The starting design is a nanobody modelled against ferrous iron transport protein A from Eubacteriales. In this document, every structure and every effect on binding is computed, not measured.

Target sequence: MKENLHATKKANALCDLKKGQFGCVNGLDSSEGMNRRLQDIGLIEGTTVECVQLSPGGELAAYLVRGAVMALRTEDAAKVYINKM

Starting design: QVQLVESGGGSVQAGGSLRLSCAASGSTSSVYAYGWFRQAPGKEREGVAALVIGIDYTYYADSVKGRFTVSLDNAKNTVYLQMNSLKPEDTALYYCAAAGRSFLIIRDPSSYDYWGQGTQVTVSA

Folding the sequences together gives this model.
């Protein structure tokens, strides 16, 4: 039995959100520069993020973070960890 | 590797309409977003409208919501900005921009990789 709460918390990523779903950020696992850019728009632990639209192929999505909309490829969204709400 | 050419600017009286066009050529398959920006004399360049290709998502600055519409003609690789109910404060040099590489903060000009030369829009009182 795995009892590592951190591993369980990091099982969900921003790219798992469907249109209209919300998540609460609990970590970032991108490059240092990318993490800084994401944090500058408010993508920090505890911040609520909404998926506002998905591409049909699932390669790209738009997210609302503190009133700013960002478009993020799935490979980048996979490195933003969330608790699904 | 993407070239953008704006057209359709000009002079119009307040309350009038204009449609801007932005013809994209080159490696356009890598482009995932187009944006319209504007810069008035003595002011910073600001985001006006944008769309994200494949997501059916559009952005508008508060100052233009309900008056401006951005659209894309995929067959022509041409982005349009329909501007209705124009006001003197809409007077500016309007730029088309495209994003293809980094993640995009839609209203942030630094997120866009390719830029056109701009087309002037002048709205007289």
């Amino acid at each position: 039995m795995k009892e590592n709460l951190h591993a369980t918390k990091k099982a969900n990523a921003l790219c798992d959100l469907k249109k209209g779903q919300f998540g609460c950020v609990n970590g970032l696992d991108s490059s240092e520069g990318m993490n800084r850019r994401l944090q500058d728009i408010g993508l920090i632990e505890g911040t609520t993020v909404e998926c506002v639209q998905l591409s049909p192929g699932g390669e790209l999505a738009a997210y609302l973070v503190r009133g700013a909309v960002m478009a993020l490829r799935t490979e980048d969204a996979a490195k933003v960890y969330i608790n699904k709400m | 590797q993407v070239q953008l050419v704006e057209s359709g600017g000009g002079s119009v009286q307040a309350g009038g309409s204009l449609r801007l066009s932005c013809a994209a050529s080159g490696s356009t398959s890598s482009v995932y977003a187009y944006g319209w920006f504007r810069q008035a004399p003595g002011k910073e360049r600001e985001g006006v409208a944008a769309l994200v290709i494949g997501i059916d998502y559009t952005y508008y600055a508060d100052s233009v919501k309900g008056r401006f519409t951005v659209s894309l003609d995929n067959a022509k690789n041409t982005v349009y900005l329909q501007m209705n109910s124009l006001k003197p404060e809409d007077t500016a040099l309007y730029y088309c921009a495209a994003a293809g590489r980094s993640f995009l903060i839609i209203r942030d000009p630094s997120s866009y990789d390719y830029w056109g030369q701009g087309t002037q829009v002048t709205v007289s009182a």

Residues are numbered sequentially along each chain, without an antibody numbering scheme. The binder's CDR3 runs alongside a target strand, with L104 and I106 forming backbone hydrogen bonds to target A71 and V69. Its F103 lies against target M34, R37, L38 and L72, and its I105 against target I41. In CDR2, V52, I55, D56 and Y57 cover a neighbouring patch that includes target Q53 and L60, while Y32 of CDR1 meets target L60 and R73.

## Trial 1

L104D, in CDR3, ranks worse than the starting design. The leucine rests on target A71 and pairs with its backbone, whereas the aspartate variant cannot be placed reliably. A charge is probably costly against this nonpolar surface.

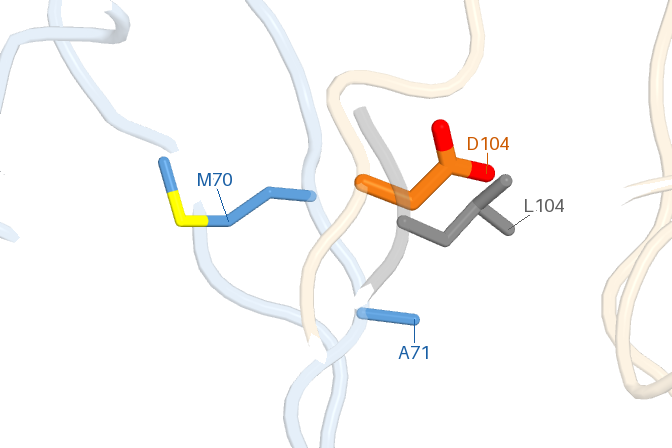
L104D beside target M70 and A71, with the old side chain gray, the new one orange and target residues blue. The close-ups each come from a single predicted structure, whose polar contacts are dashed; the discussion ignores those that don't recur across predictions.

## Trial 2

I55D/R107Y is less likely to bind, by the model. Binder I55 covers target Q53, L54, S55, L60 and A61, while R107 in CDR3 only grazes target G67 and A68. The variant's pose is uncertain. Losing the isoleucine's hydrophobic contact is a plausible cause, though the substitutions cannot be separated.

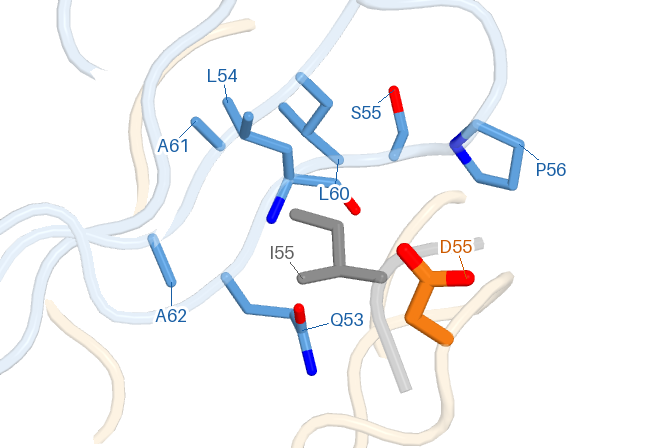
I55D, laid onto the earlier design's pose, with target Q53, L54, S55 and L60.

## Trial 3

G54D/D56Y, both in CDR2, ranks about level with the starting design, which is retained. Binder position 54 stays peripheral, and Y56 gives up the backbone hydrogen bond to target Q53. Binder I55 gains contact with target A62 as binder V52 loses L60, so the changes may offset one another.

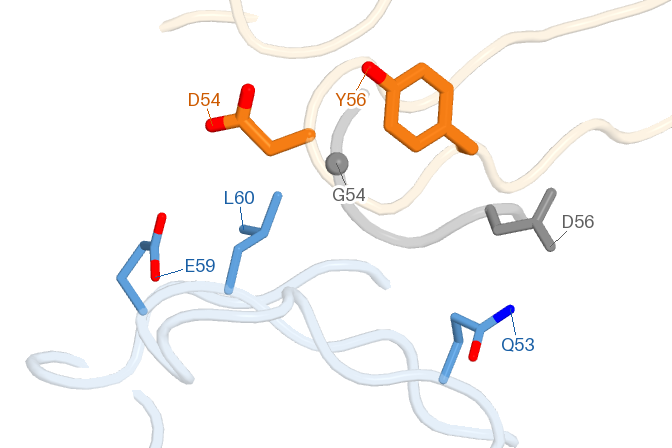
G54D/D56Y with target Q53, E59 and L60.

## Trial 4

I55V leaves the ranking essentially unchanged and is not kept. The shorter valine loses target A61 but holds the rest of the patch, and binder D56 settles against target Q53. A smaller branched hydrocarbon appears sufficient.

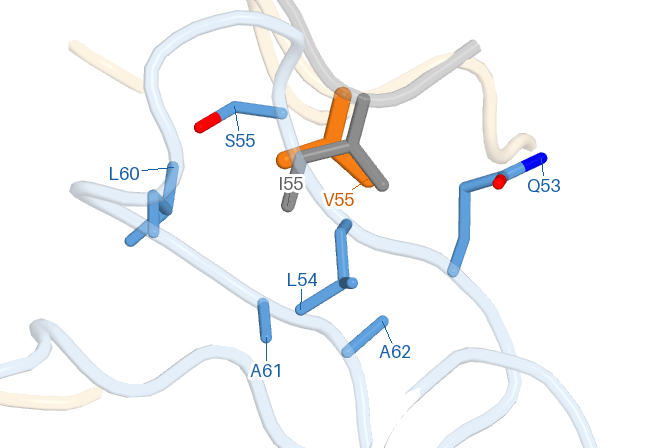
I55V with target Q53, L54, S55, L60 and A61.

## Trial 5

I55F/L104Y is expected to be a much weaker binder. Aromatic rings replace the aliphatic side chains facing target L60 and A71, and no dependable pose emerges. Crowding at 55 or a poorly accommodated hydroxyl at 104 could be responsible.

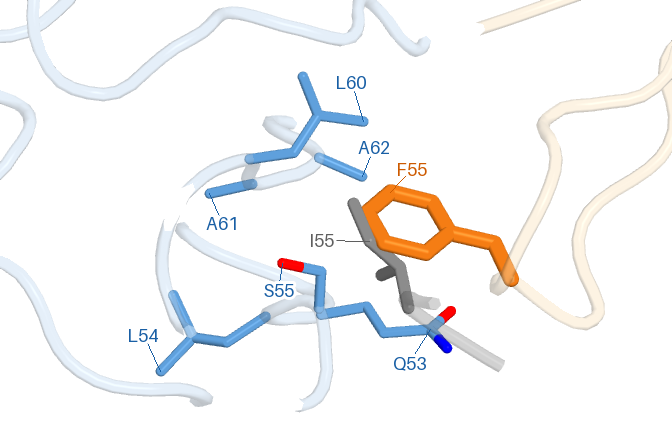
I55F with target Q53, L54, L60 and A61.

## Trial 6

G54S/L104F ranks better and becomes the running best. Binder F104 preserves the backbone bond and side-chain contact with target A71, and S54 adds a light touch on target L60. Binder V52 loosens from target L60 and A71. The ring may cover A71 more fully, but the contacts do not clearly explain the gain.

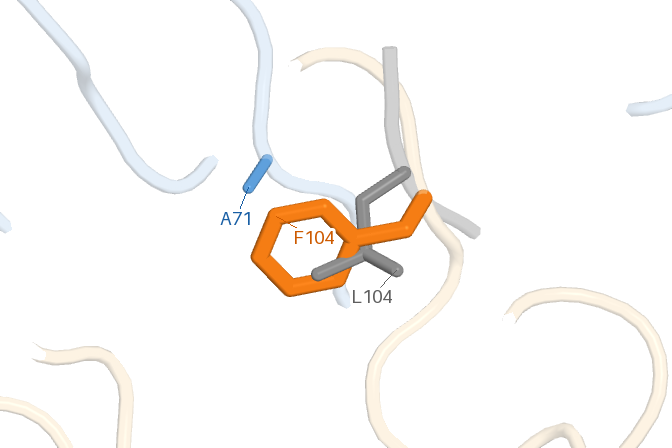
L104F against target A71.

## Trial 7

With S54A/F103I, the design ranks worse than the running best. Binder A54 sits much as serine does, but I103 reaches only target M34 and L38, where phenylalanine spans R37, L38, I41, M70 and L72. Binder D56 also loses its hydrogen bond, while S102 gains one to target D76. Poorer filling of the hydrophobic site is the likeliest explanation.

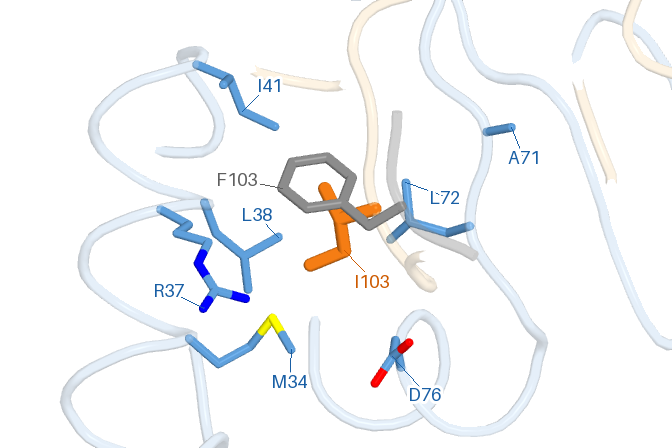
F103I among target M34, R37, L38, I41 and L72.

## Trial 8

I55V, now on the G54S/L104F background, ranks about the same and is not adopted. Contact with target A61 again disappears as binder D56 moves against target Q53, suggesting that the extra methyl group contributes little.

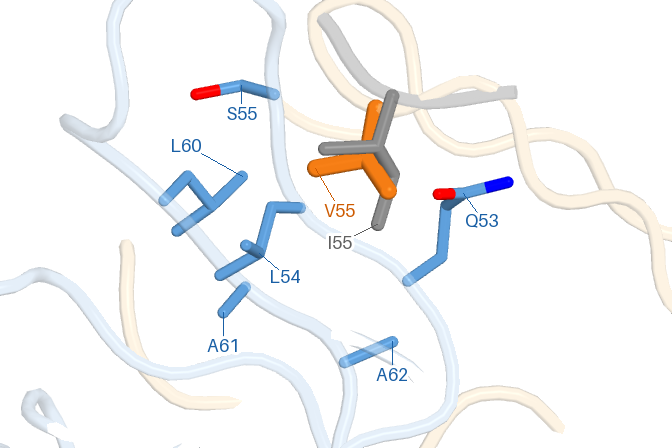
I55V beside target Q53, L54, L60 and A61.

## Trial 9

R101D/R107S, both in CDR3, is far more likely to bind, by the model, and is carried forward. Binder R101 places a positive charge near target R37, and aspartate turns that repulsion into a salt bridge. S107 drops the arginine's marginal contact with target G67 and A68. The charge reversal probably drives the gain, although it is not tested alone.

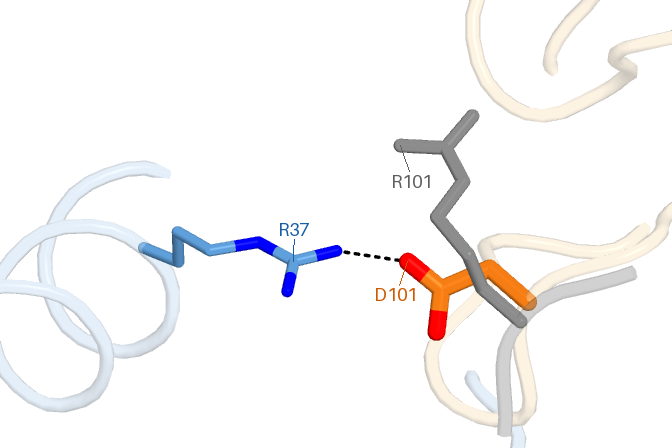
R101D with target R37.

## Trial 10

D56K/F103T ranks far worse. Binder K56 loses the hydrogen bond to target Q53 and finds no lasting partner. T103 retains only target L72 from the phenylalanine's broad contact. A small polar side chain presumably leaves this hydrophobic site underfilled, and the lysine may add to the cost.

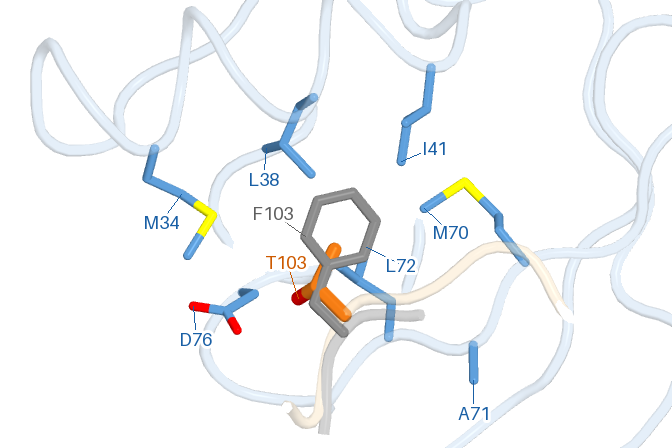
F103T with target M34, L38, I41, M70 and L72.

## Trial 11

For S54W/I55N, the model expects much weaker binding. A bulky tryptophan replaces the serine near target S55 and P56, and a polar amide replaces the isoleucine over target L60. Either might disturb CDR2, but the pose is too uncertain to tell.

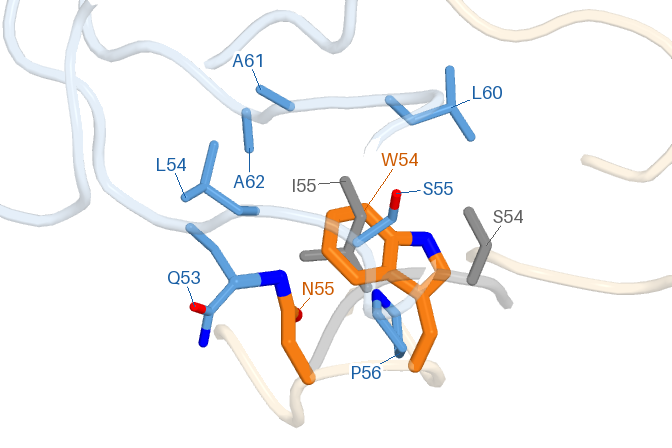
S54W/I55N with target Q53, S55, P56 and L60.

## Trial 12

D56F ranks worse. The ring merely brushes target Q53 and P56, the backbone hydrogen bond is lost, and binder I55 leaves target A61. Aspartate may help position the loop, though the neutral result of G54D/D56Y shows that losing its bond need not lower the ranking.

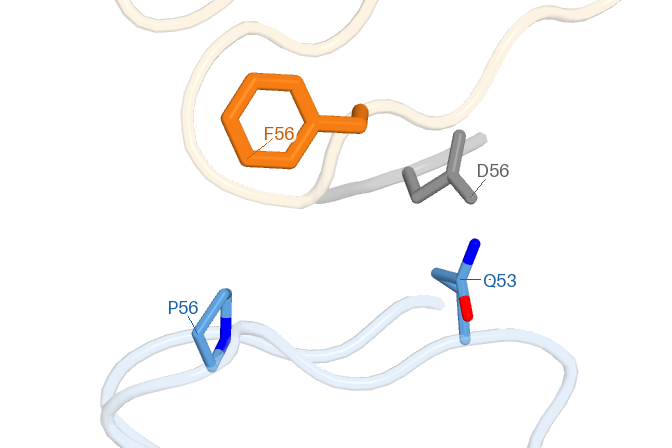
D56F near target Q53 and P56.

## Trial 13

F103I/F104H is much less likely to bind, by the model, and its position on the target is unresolved. Isoleucine offers less surface to the site around target L38, and histidine brings polarity to target A71. Weakening two adjacent hydrophobic contacts may unseat CDR3.

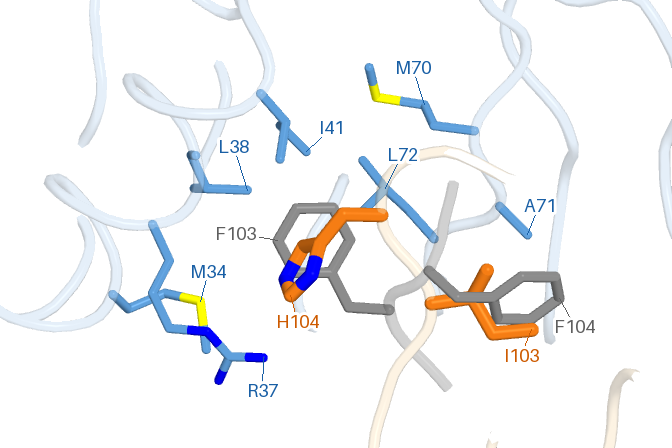
F103I/F104H with target L38, I41, M70, A71 and L72.

## Trial 14

I55V, on the background that includes R101D/R107S, makes no appreciable difference to the ranking, so isoleucine stays. Valine loses target L54, A61 and A62 but keeps Q53, S55 and L60, which may be the more important contacts.

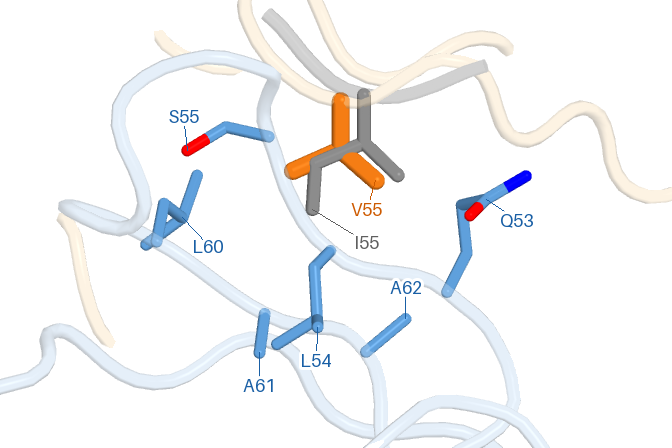
I55V over target Q53, L54, S55, L60 and A62.

## Trial 15

I55H/S102G ranks far worse. It puts a polar ring on the patch around target L60 and removes the CDR3 side chain that leans on target R73. With no reliable pose, poor fit at 55 cannot be distinguished from added loop flexibility at 102.

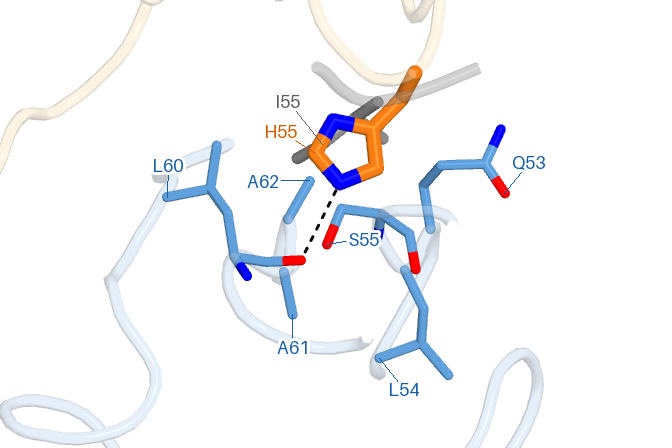
I55H with target Q53, L54, L60 and A61.

## Trial 16

V52I is expected to be a stronger binder and becomes the running best. In CDR2, the valine just reaches target L60, whereas isoleucine also approaches target A62 and A71. These contacts are all light, but the added methyl group plausibly fills spare room among nonpolar side chains.

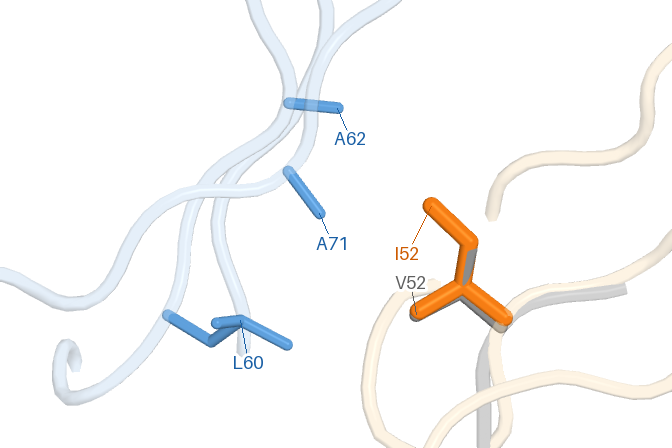
V52I with target L60, A62 and A71.

## Trial 17

F103D ranks far worse. The aspartate hydrogen-bonds to the backbone of target R73 but abandons R37, L38, I41 and M70, and lies near the like charge of target D76. Binder D101 also loses its salt bridge. One new polar bond apparently cannot repay lost hydrophobic burial and charge pairing.

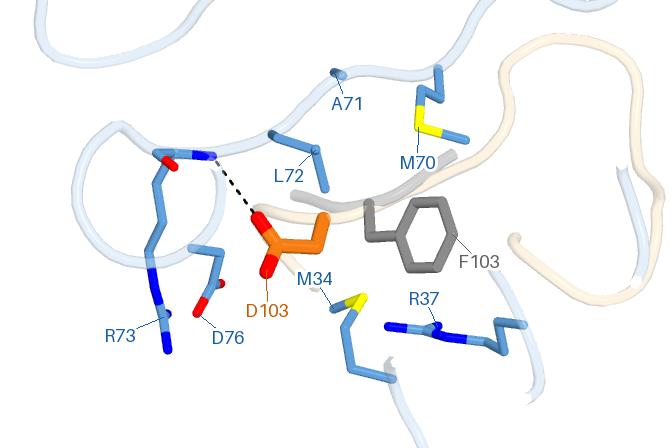
F103D with target M34, R37, L72, R73 and D76.

## Trial 18

Y57D/I106L is expected to bind far more weakly. Binder L106 keeps both the backbone bond and side-chain contact with target V69. D57, however, only skims target Q53, where tyrosine covers target V52, Q53 and V69. Binder D56 loses its hydrogen bond, and I55 trades target L54 for A62. Loss of the ring is the more probable cause.

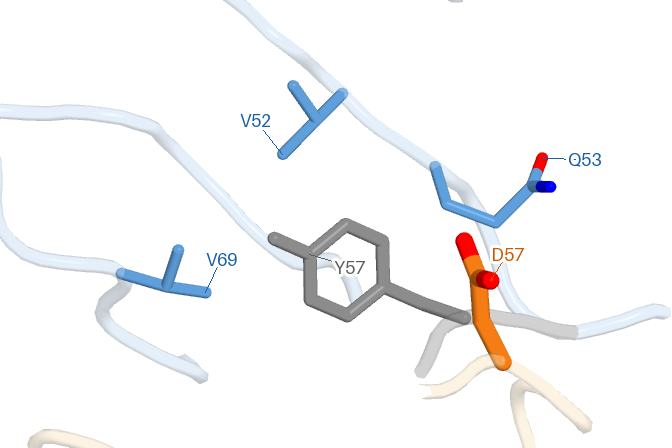
Y57D with target V52, Q53 and V69.

## Trial 19

F103I/F104A ranks far worse. Binder I103 loses target R37, I41 and M70, and A104 keeps the backbone bond to target A71 without the side-chain contact. Binder Y32 and I52 close in on A71, while S102 leaves target R73. Backbone pairing seems unable to make up for the smaller side chains.

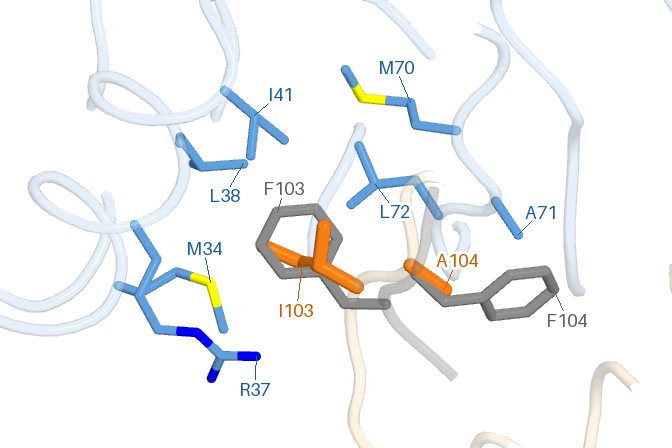
F103I/F104A with target R37, L38, I41, M70 and A71.

## Final design

The best design overall carries V52I/G54S/R101D/L104F/R107S. It ranks far better than the starting design, and its interface is predicted with confidence.

Final sequence: QVQLVESGGGSVQAGGSLRLSCAASGSTSSVYAYGWFRQAPGKEREGVAALIISIDYTYYADSVKGRFTVSLDNAKNTVYLQMNSLKPEDTALYYCAAAGDSFFIISDPSSYDYWGQGTQVTVSA

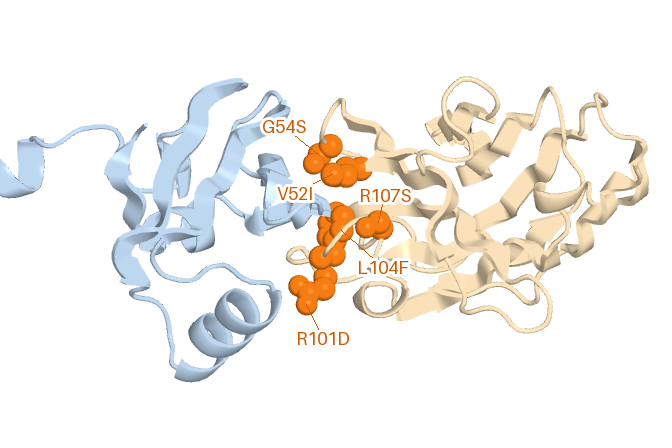
The final complex, with the target pale blue, the binder pale orange and side chains that differ from the start as orange spheres.

## What the target wants from a binder

The predictions favor a CDR3 that pairs its backbone with target A71 and V69 through positions 104 and 106, supported by hydrophobic side chains. Binder position 103 does best with phenylalanine, which spans target M34, R37, L38, I41, M70 and L72, while I105 also covers I41. Leucine or phenylalanine suits 104, the latter appearing in the best design. An acid at 101 complements target R37, and S102 hydrogen-bonds to target R73.

In CDR2, they favor isoleucine at 52, isoleucine or valine at 55 over target L60, aspartate at 56 beside target Q53, and tyrosine at 57 across target V52 and V69. Serine at 54 and 107 makes little contact.

The clearest things to avoid are acids at 103 or 104 and phenylalanine at 56. On evidence from paired substitutions only, the predictions also disfavor a positive charge at 101, other smaller residues at 103, alanine or polar rings at 104, polar or aromatic residues at 55, and aspartate at 57.